Nanobody design against a PF11845 family protein

The target was a PF11845 family protein from Bacteriovorax sp. Seq25_V, possibly a single domain of it.

Target sequence: MINLKDLGGLMKKITIIALLIHTTSTMAIEDAKALQAVKKLGMELKAKLSAGMKKSPTEALETCHLEASTITNSHTNAEIKIGRVSAKNRNPNNMPKKWMENYISDFQTKKIKSPYIAVDIDSKHRGLLMPIATMPMCLKCHGDNIEADLYKEITKRYPNDKATGFKTGDIRGYFWAEYEK

Starting nanobody, numbered sequentially rather than by an antibody scheme: QVQLQESGGGLVQAGGSLRLSCAASGRISSDYVMGWFRQAPGKEREFVATIDDDGDYTYYTDSVKGRFTISRDNAKNTVYLQMNSLKPDDTAVYYCAATDWFGFIPDRADYVEYWGQGTQVTVSS

Co-folded model of the target and the binder:
Amino acid sequence: MINLKDLGGLMKKITIIALLIHTTSTMAIEDAKALQAVKKLGMELKAKLSAGMKKSPTEALETCHLEASTITNSHTNAEIKIGRVSAKNRNPNNMPKKWMENYISDFQTKKIKSPYIAVDIDSKHRGLLMPIATMPMCLKCHGDNIEADLYKEITKRYPNDKATGFKTGDIRGYFWAEYEK
Amino acid sequence: QVQLQESGGGLVQAGGSLRLSCAASGRISSDYVMGWFRQAPGKEREFVATIDDDGDYTYYTDSVKGRFTISRDNAKNTVYLQMNSLKPDDTAVYYCAATDWFGFIPDRADYVEYWGQGTQVTVSS
């Protein structure tokens, strides 16, 4: 005959196991949602940039200057904050946050072997960081030999611009997300 | 589930040509940046070439410039590598690669999102 104490102990064990399984699945799901949100932002920004580049590099710059913050903000909501950062930032609002600094260094020195990271940033939040590669198209605005009229337009819009001198394949910045565990 | 399938590898004499193909399927849409890496015996996997999603921009490692041409056909969701003037040093397993927005970082094969299974290219002297 099973006594009530044995049944109570079994129920506690089942409850603990179910909580651990649920918590692990929830965190992995949130990391995956954050990754997809970052990729979706990147795809939308690239599509807008590509459309502008087909007209002219100046039109692409207008898209980045006028639309990029609005597009980025449309991907941010109560559950997830998303943005872009660079140590050589063009937009001063894209300076790295404190929690990112060591990870950015680790990406630059090839210490990180994954195309992104997801880490705890405090007791309630996780952060995701994903490098952005410099593609050949990017060199028109981010390279070391930018056409003079375009460079004037860049400097006009971004007087403290630091986002030049890149080569194809350089990491020119990072997408980030911040979300609850 | 195979999302990148290479074909066209084989044995060829030095100075010859081969054309590699890589068919993409599943989640790998025509929006992806695609490219080729290669791995010779005893070496790390190295970048060869990349092409952006609409085909307008290409980039090559120095050792293949002028000899290799990357192209894509988005209607077939297929990328090609035309390899001319092949040298014995081109002997390797050639891997198709795909990534979404961020592109390839040539010295970071670890960051590639999708790999094909590889196709052997052997160039005899």

All structures and binding effects described here were predicted by computation, not measured in a laboratory.

1. The D31S and Y111S variant was predicted to bind the target worse than the starting design. In CDR3, Tyr111 had rested against target Phe107, Lys113, Ser114 and Pro115 and hydrogen-bonded to the backbone of Ile112, whereas serine only grazed Pro115. In CDR1, position 31 brushed target Met43 with either side chain, so the missing ring was the likelier cause. The start remained the working design.

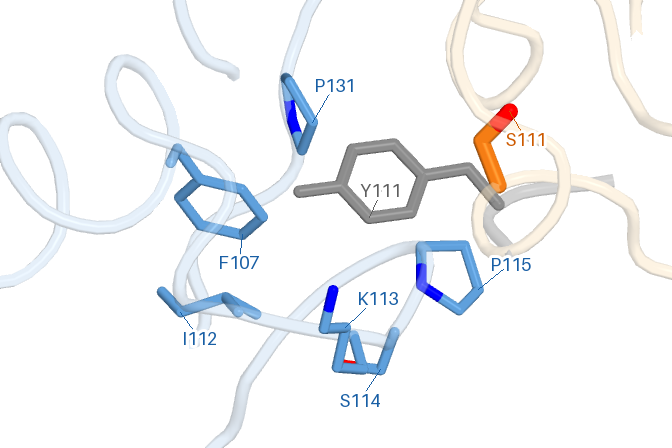
Y111S near target Phe107, Lys113 and Pro115, with the old side chain gray, the new one orange and target residues blue. These views use one predicted model apiece and draw its polar contacts as dashes; the text counts only contacts that most of the models share.

2. In terms of predicted binding, W101F with D107Q was a setback. The binder's Trp101, in CDR3, had lain against target Ile132 and Phe175, but the smaller phenylalanine only skimmed Gly42. Neutral glutamine gave up the salt bridge from binder Asp107 to target Lys110. Either loss could have been responsible, and neither swap was kept.

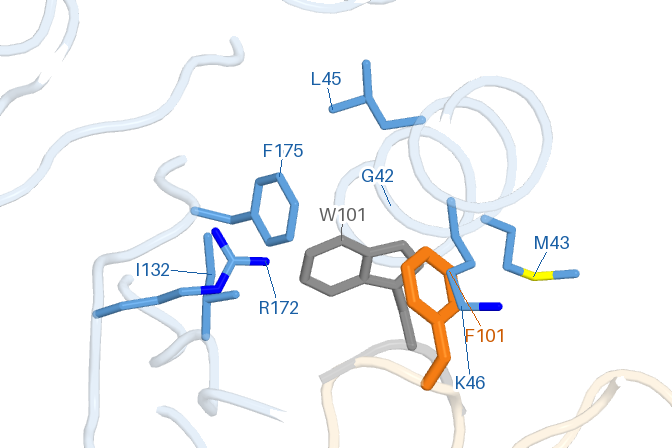
W101F with target Gly42, Ile132 and Phe175.

3. For the D100E and I105L variant, predicted binding improved. In CDR3, Leu105 kept isoleucine's contacts with target Ala133 and Ile171 and also reached Gly169, while binder Phe102 gained packing on target Lys39 and Phe175. Glu100 still lay against Lys39 but lacked aspartate's salt bridge. Better nonpolar packing may have outweighed that loss, although the swaps were not tested separately. Both entered the working design.

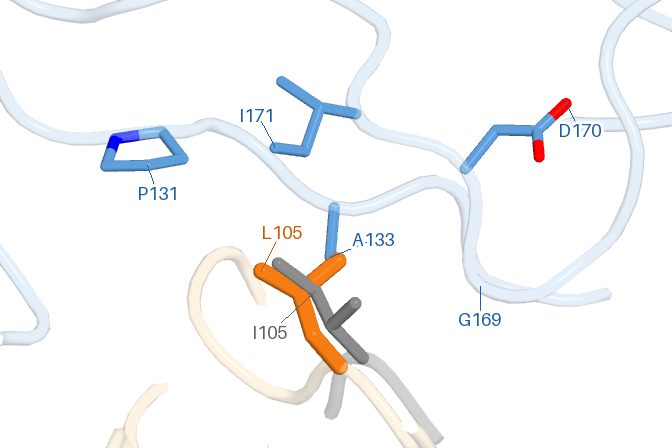
I105L with target Ala133, Gly169 and Ile171.

4. The F102Y and G103V variant bound far worse than the working design in the prediction, and its pose shifted. The binder's Phe102 had nestled among target Lys39, Gly42, Met130 and Phe175, with a backbone-to-backbone hydrogen bond to Ala133. Tyrosine lost Gly42, Phe175 and that bond, and met Pro115 instead. Its hydroxyl may have suited the largely nonpolar site poorly, or valine may have prevented a loop shape that glycine allowed. Both swaps were dropped.

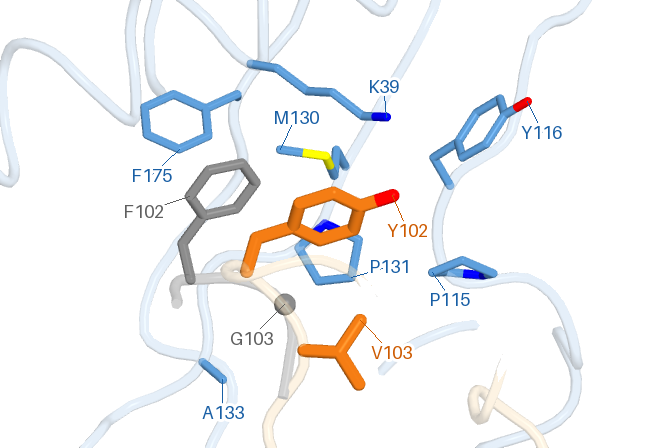
F102Y and G103V with target Lys39, Pro115, Met130, Ala133 and Phe175.

5. In terms of computed binding, Y59D with Y111S fell far below the working design. No reliable pose emerged, so the new contacts could not be read. The swaps removed the CDR2 ring that had leaned on target Thr168 and the CDR3 ring that had covered target Phe107 and Lys113 through Pro115. Losing both surfaces plausibly left too little to hold the binder in place, and the pair was discarded.

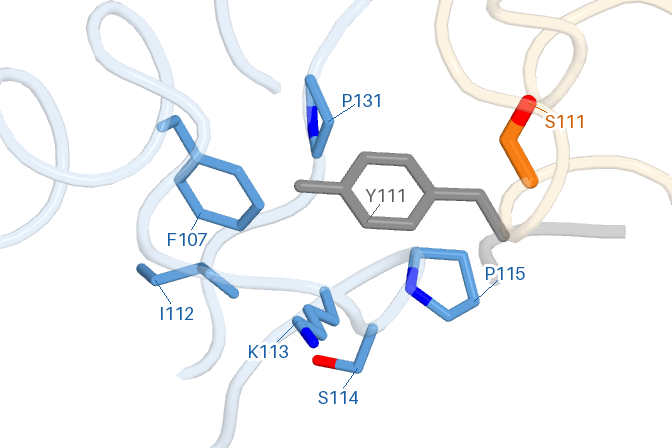
Y111S with target Phe107, Ile112, Lys113, Ser114 and Pro115.

6. For the D53G and E100L variant, modelled binding improved. Leu100 kept the contact with target Lys39 and added Met43, as suited a nonpolar side chain beside methionine and the hydrocarbon stem of lysine. In CDR2, Gly53 made no lasting contact, but neighboring Asp54 took over Asp53's salt bridge to target Lys46. The binder thus seemed to gain packing while preserving the charge pair. Both swaps joined those from step 3 in the working design.

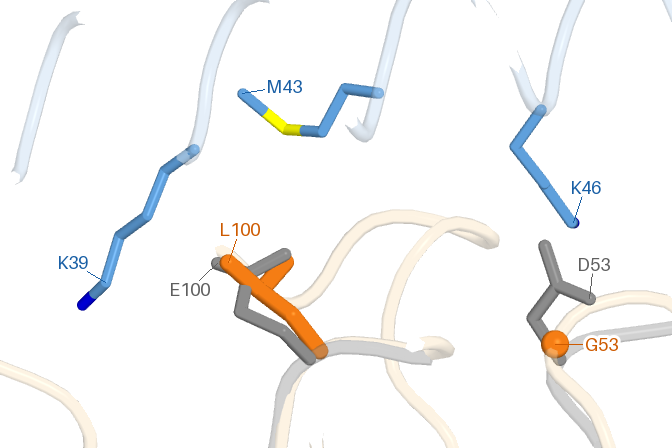
E100L and D53G with target Lys39, Met43 and Lys46.

7. The W101T and D110E variant was expected to bind worse. In the working design, Trp101 now lay against target Gly42 and Lys46 and hydrogen-bonded to the Gly42 backbone. Threonine managed only a faint contact with Lys39, and binder Asp54 switched from target Lys46 to Lys54. Since binder position 110 touched target Lys113 with either acid, the lost tryptophan was the stronger suspect. Neither swap was retained.

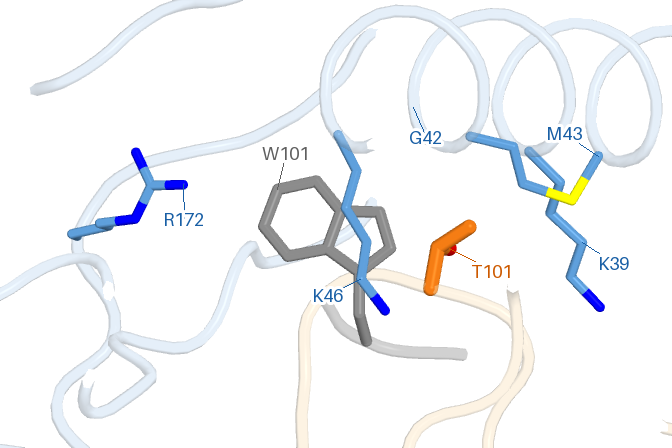
W101T with target Lys39, Gly42 and Lys46.

8. In terms of predicted binding, L100W with Y111L was a large loss. Trp100 touched more of the target than leucine had, adding Gly42 and Met130. Leu111, however, kept only Pro115 from tyrosine's patch, reached Pro131 and lacked the hydrogen bond to target Ile112. The binder's Asp54 salt bridge also vanished. Extra contact in one place apparently could not offset disruption elsewhere, and the working design stood.

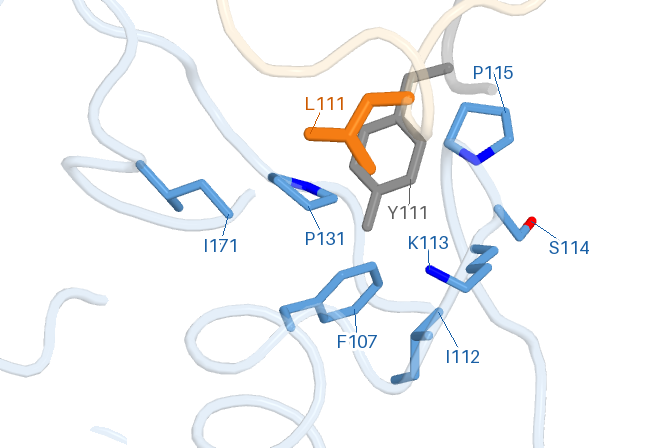
Y111L with target Phe107, Ile112, Pro115 and Pro131.

9. For the Y57S and W101L variant, computed binding deteriorated sharply. In CDR2, Tyr57 had covered target Pro136 and Met137, which serine hardly reached. Leu101 left target Gly42 and Lys46 for Pro115 and Met130, and binder Leu100 lost target Met43. This suggested that the interface had rearranged without the aromatic side chains, and both swaps were rejected.

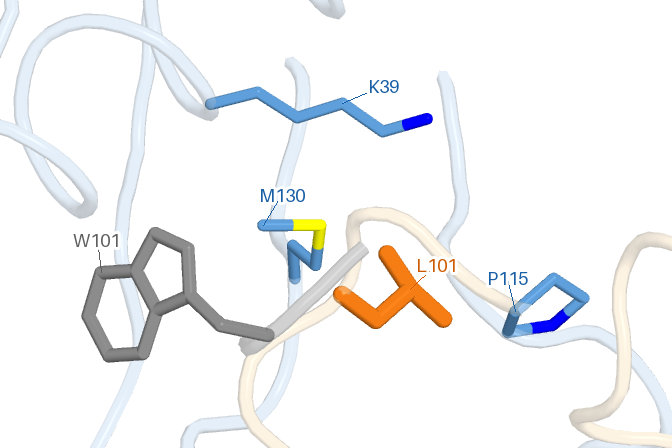
W101L with target Lys39, Pro115 and Met130, showing the old binder laid onto the new pose.

10. The W101Y and F102P variant was predicted to bind far worse. Tyr101 kept target Lys46 but lost both the packing and the hydrogen bond at Gly42. Pro102 preserved phenylalanine's contacts with target Met130, Ile132 and Phe175 and the backbone bond to Ala133, yet no longer reached Lys39 or Gly42. Together the swaps uncovered part of the target helix, a possible reason for the decline. Neither was adopted.

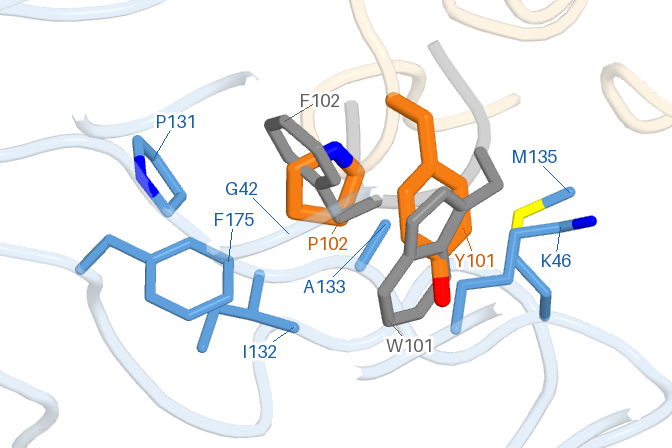
F102P and W101Y with target Gly42, Lys46, Ile132, Ala133 and Phe175.

11. In terms of modelled binding, F102M with R108D was a major setback, and no dependable pose was found. Flexible methionine replaced the flat ring that had fitted between the target's helix and strands. In CDR3, Arg108 had hydrogen-bonded to the backbone of target Phe107 and lain along Lys110 despite their like charges. Aspartate might have seemed a better partner for lysine, but its side chain was short and could not donate that bond. The pair was dropped, with the cause unresolved.

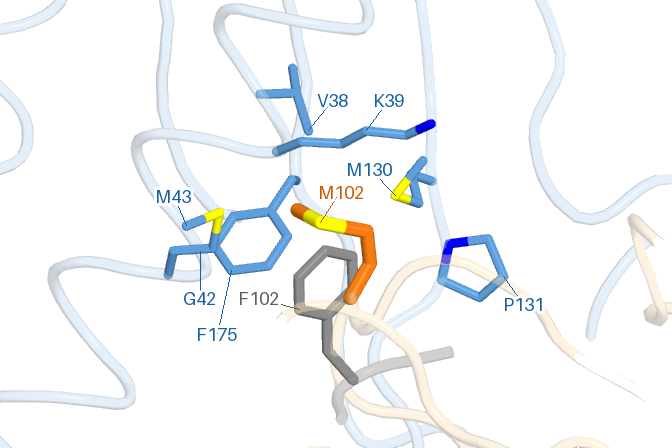
F102M with target Lys39, Gly42, Met130 and Phe175.

12. For the L100V and D110S variant, predicted binding stayed about the same. The shorter Val100 only brushed target Lys39, Met43 and Met130, while binder Ser110 exchanged aspartate's packing on target Lys113 for a hydrogen bond to its backbone. Either both positions were tolerant or a loss and a gain cancelled. The working design was left unchanged.

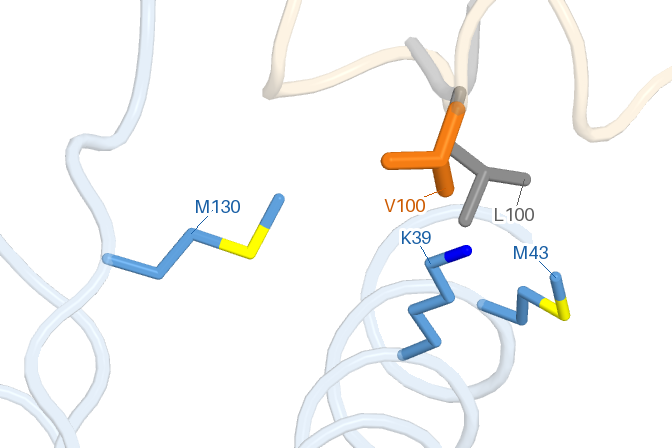
L100V with target Lys39, Met43 and Met130.

13. The T99R and L105I variant bound worse, according to the prediction. Isoleucine at binder position 105 kept target Ala133 and Ile171 but lost Gly169, reversing the change seen in step 3. Arg99, replacing a CDR3 threonine with no stable target contact, only grazed target Pro115 and Pro131. The result fitted a preference for leucine's shape, though the added positive charge could also have mattered. Both swaps were set aside.

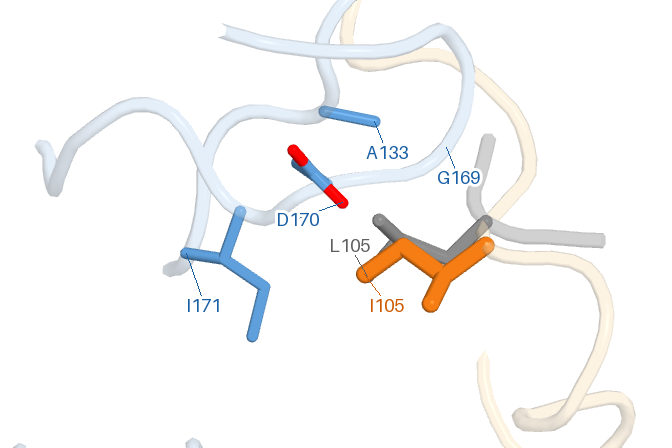
L105I with target Ala133, Gly169 and Ile171.

14. In terms of expected binding, W101A with D107Q was far inferior to the working design. Ala101 still touched target Lys46 but lost Gly42, and binder Gln107 had no lasting contact in place of the salt bridge to target Lys110. The binder's Asp54 salt bridge and Arg108 hydrogen bond disappeared too. As in step 2, the tryptophan and the acid had been removed together, so their shares of the loss were unknown. Neither swap was kept.

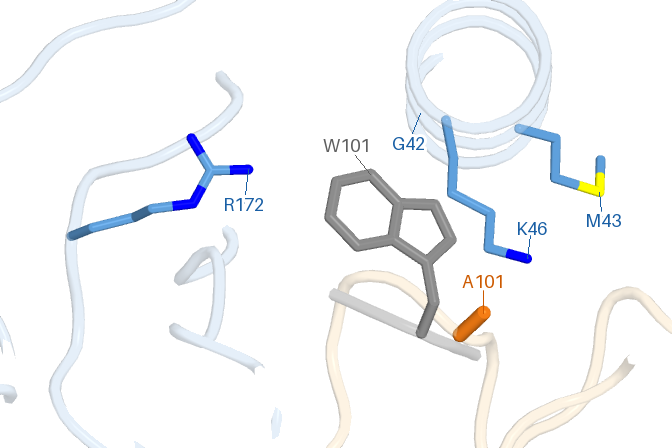
W101A with target Gly42, Met43 and Lys46.

15. For the F102V and Y111Q variant, predicted binding fell steeply, and the binder had no trustworthy pose. Valine was probably too small to span target Lys39, Met130 and Phe175 as Phe102 had. Glutamine could form hydrogen bonds but lacked the broad face that Tyr111 had presented to target Phe107 and Pro115. The working design kept both rings.

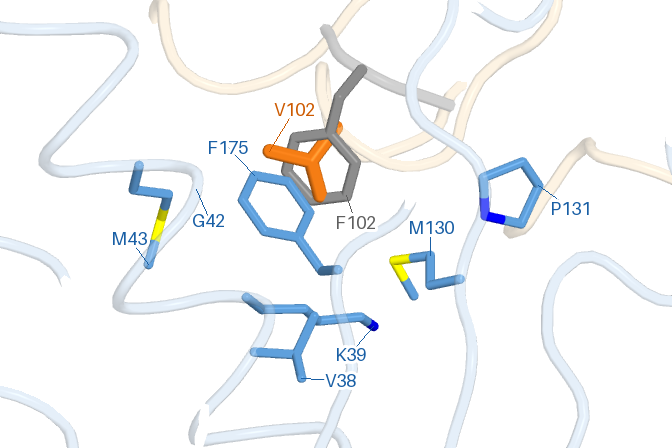
F102V with target Lys39, Gly42, Met130 and Phe175.

16. The D54N and R108N variant was computed to bind far worse. Neutral Asn54 lost the salt bridge to target Lys46, and binder Asn108 lost the hydrogen bond to target Phe107 while scarcely reaching Lys110. Binder Tyr111 also lost its hold on target Ile112 and Lys113. New salt bridges, from binder Asp31 to target Lys46 and binder Asp110 to target Lys113, apparently did not compensate. Both swaps were discarded.

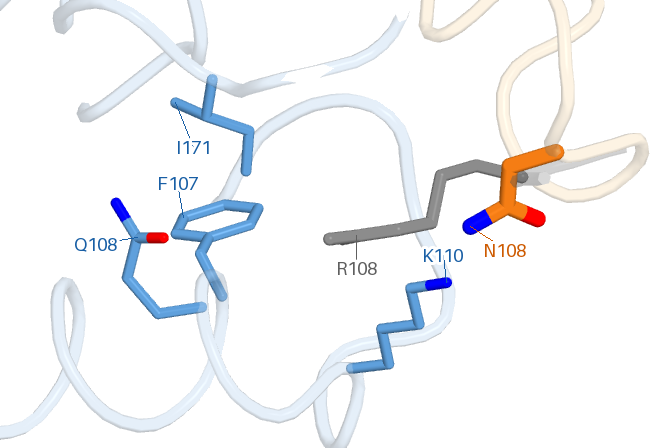
R108N with target Phe107, Gln108 and Lys110.

The best design overall came from step 6 and differed from the start by D53G, D100L and I105L. It was predicted to bind far better than the starting nanobody, with moderate confidence in the modelled interface.

Final sequence: QVQLQESGGGLVQAGGSLRLSCAASGRISSDYVMGWFRQAPGKEREFVATIDGDGDYTYYTDSVKGRFTISRDNAKNTVYLQMNSLKPDDTAVYYCAATLWFGFLPDRADYVEYWGQGTQVTVSS

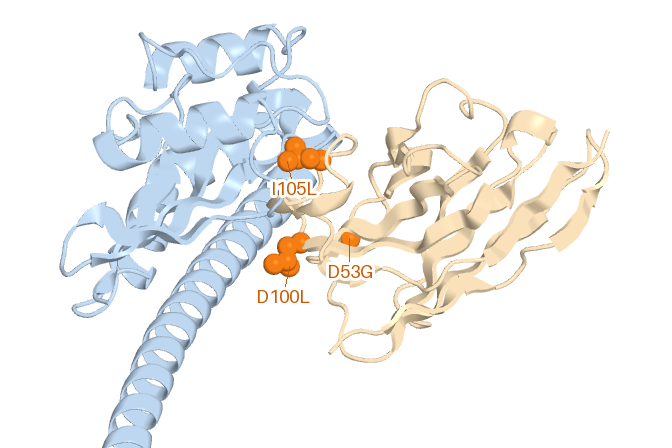
The whole final complex, with the target pale blue, the binder pale orange and the side chains that differ from the start as orange spheres.

The predictions favored an interface carried mainly by aromatic side chains in CDR3. The binder's Trp101 lay against target Gly42 and Lys46, Phe102 reached from Lys39 to Met130, Ile132 and Phe175, and Tyr111 covered Phe107 and Lys113 through Pro115. Every variant that replaced one of these fared worse, even with another aromatic, although each also carried a second swap. In CDR2, Tyr57 added cover over target Pro136 and Met137, and Tyr59 over Thr168.

Around those rings, the predictions favored an aliphatic side chain at binder position 100, facing target Lys39 and Met43, and leucine at 105, facing target Ala133, Gly169 and Ile171. They also favored acids at binder positions 54, 107 and 113, paired with target Lys46, Lys110 and Lys39 respectively, and arginine at 108 reaching the backbone of target Phe107. Glycine served at binder position 53, and position 110 appeared more forgiving. The changes to avoid, on this computed evidence, were shrinking or replacing the rings, adding bulk at binder position 103, neutralizing Asp54 or Asp107, and exchanging Arg108 for a short side chain merely because a target lysine lay nearby.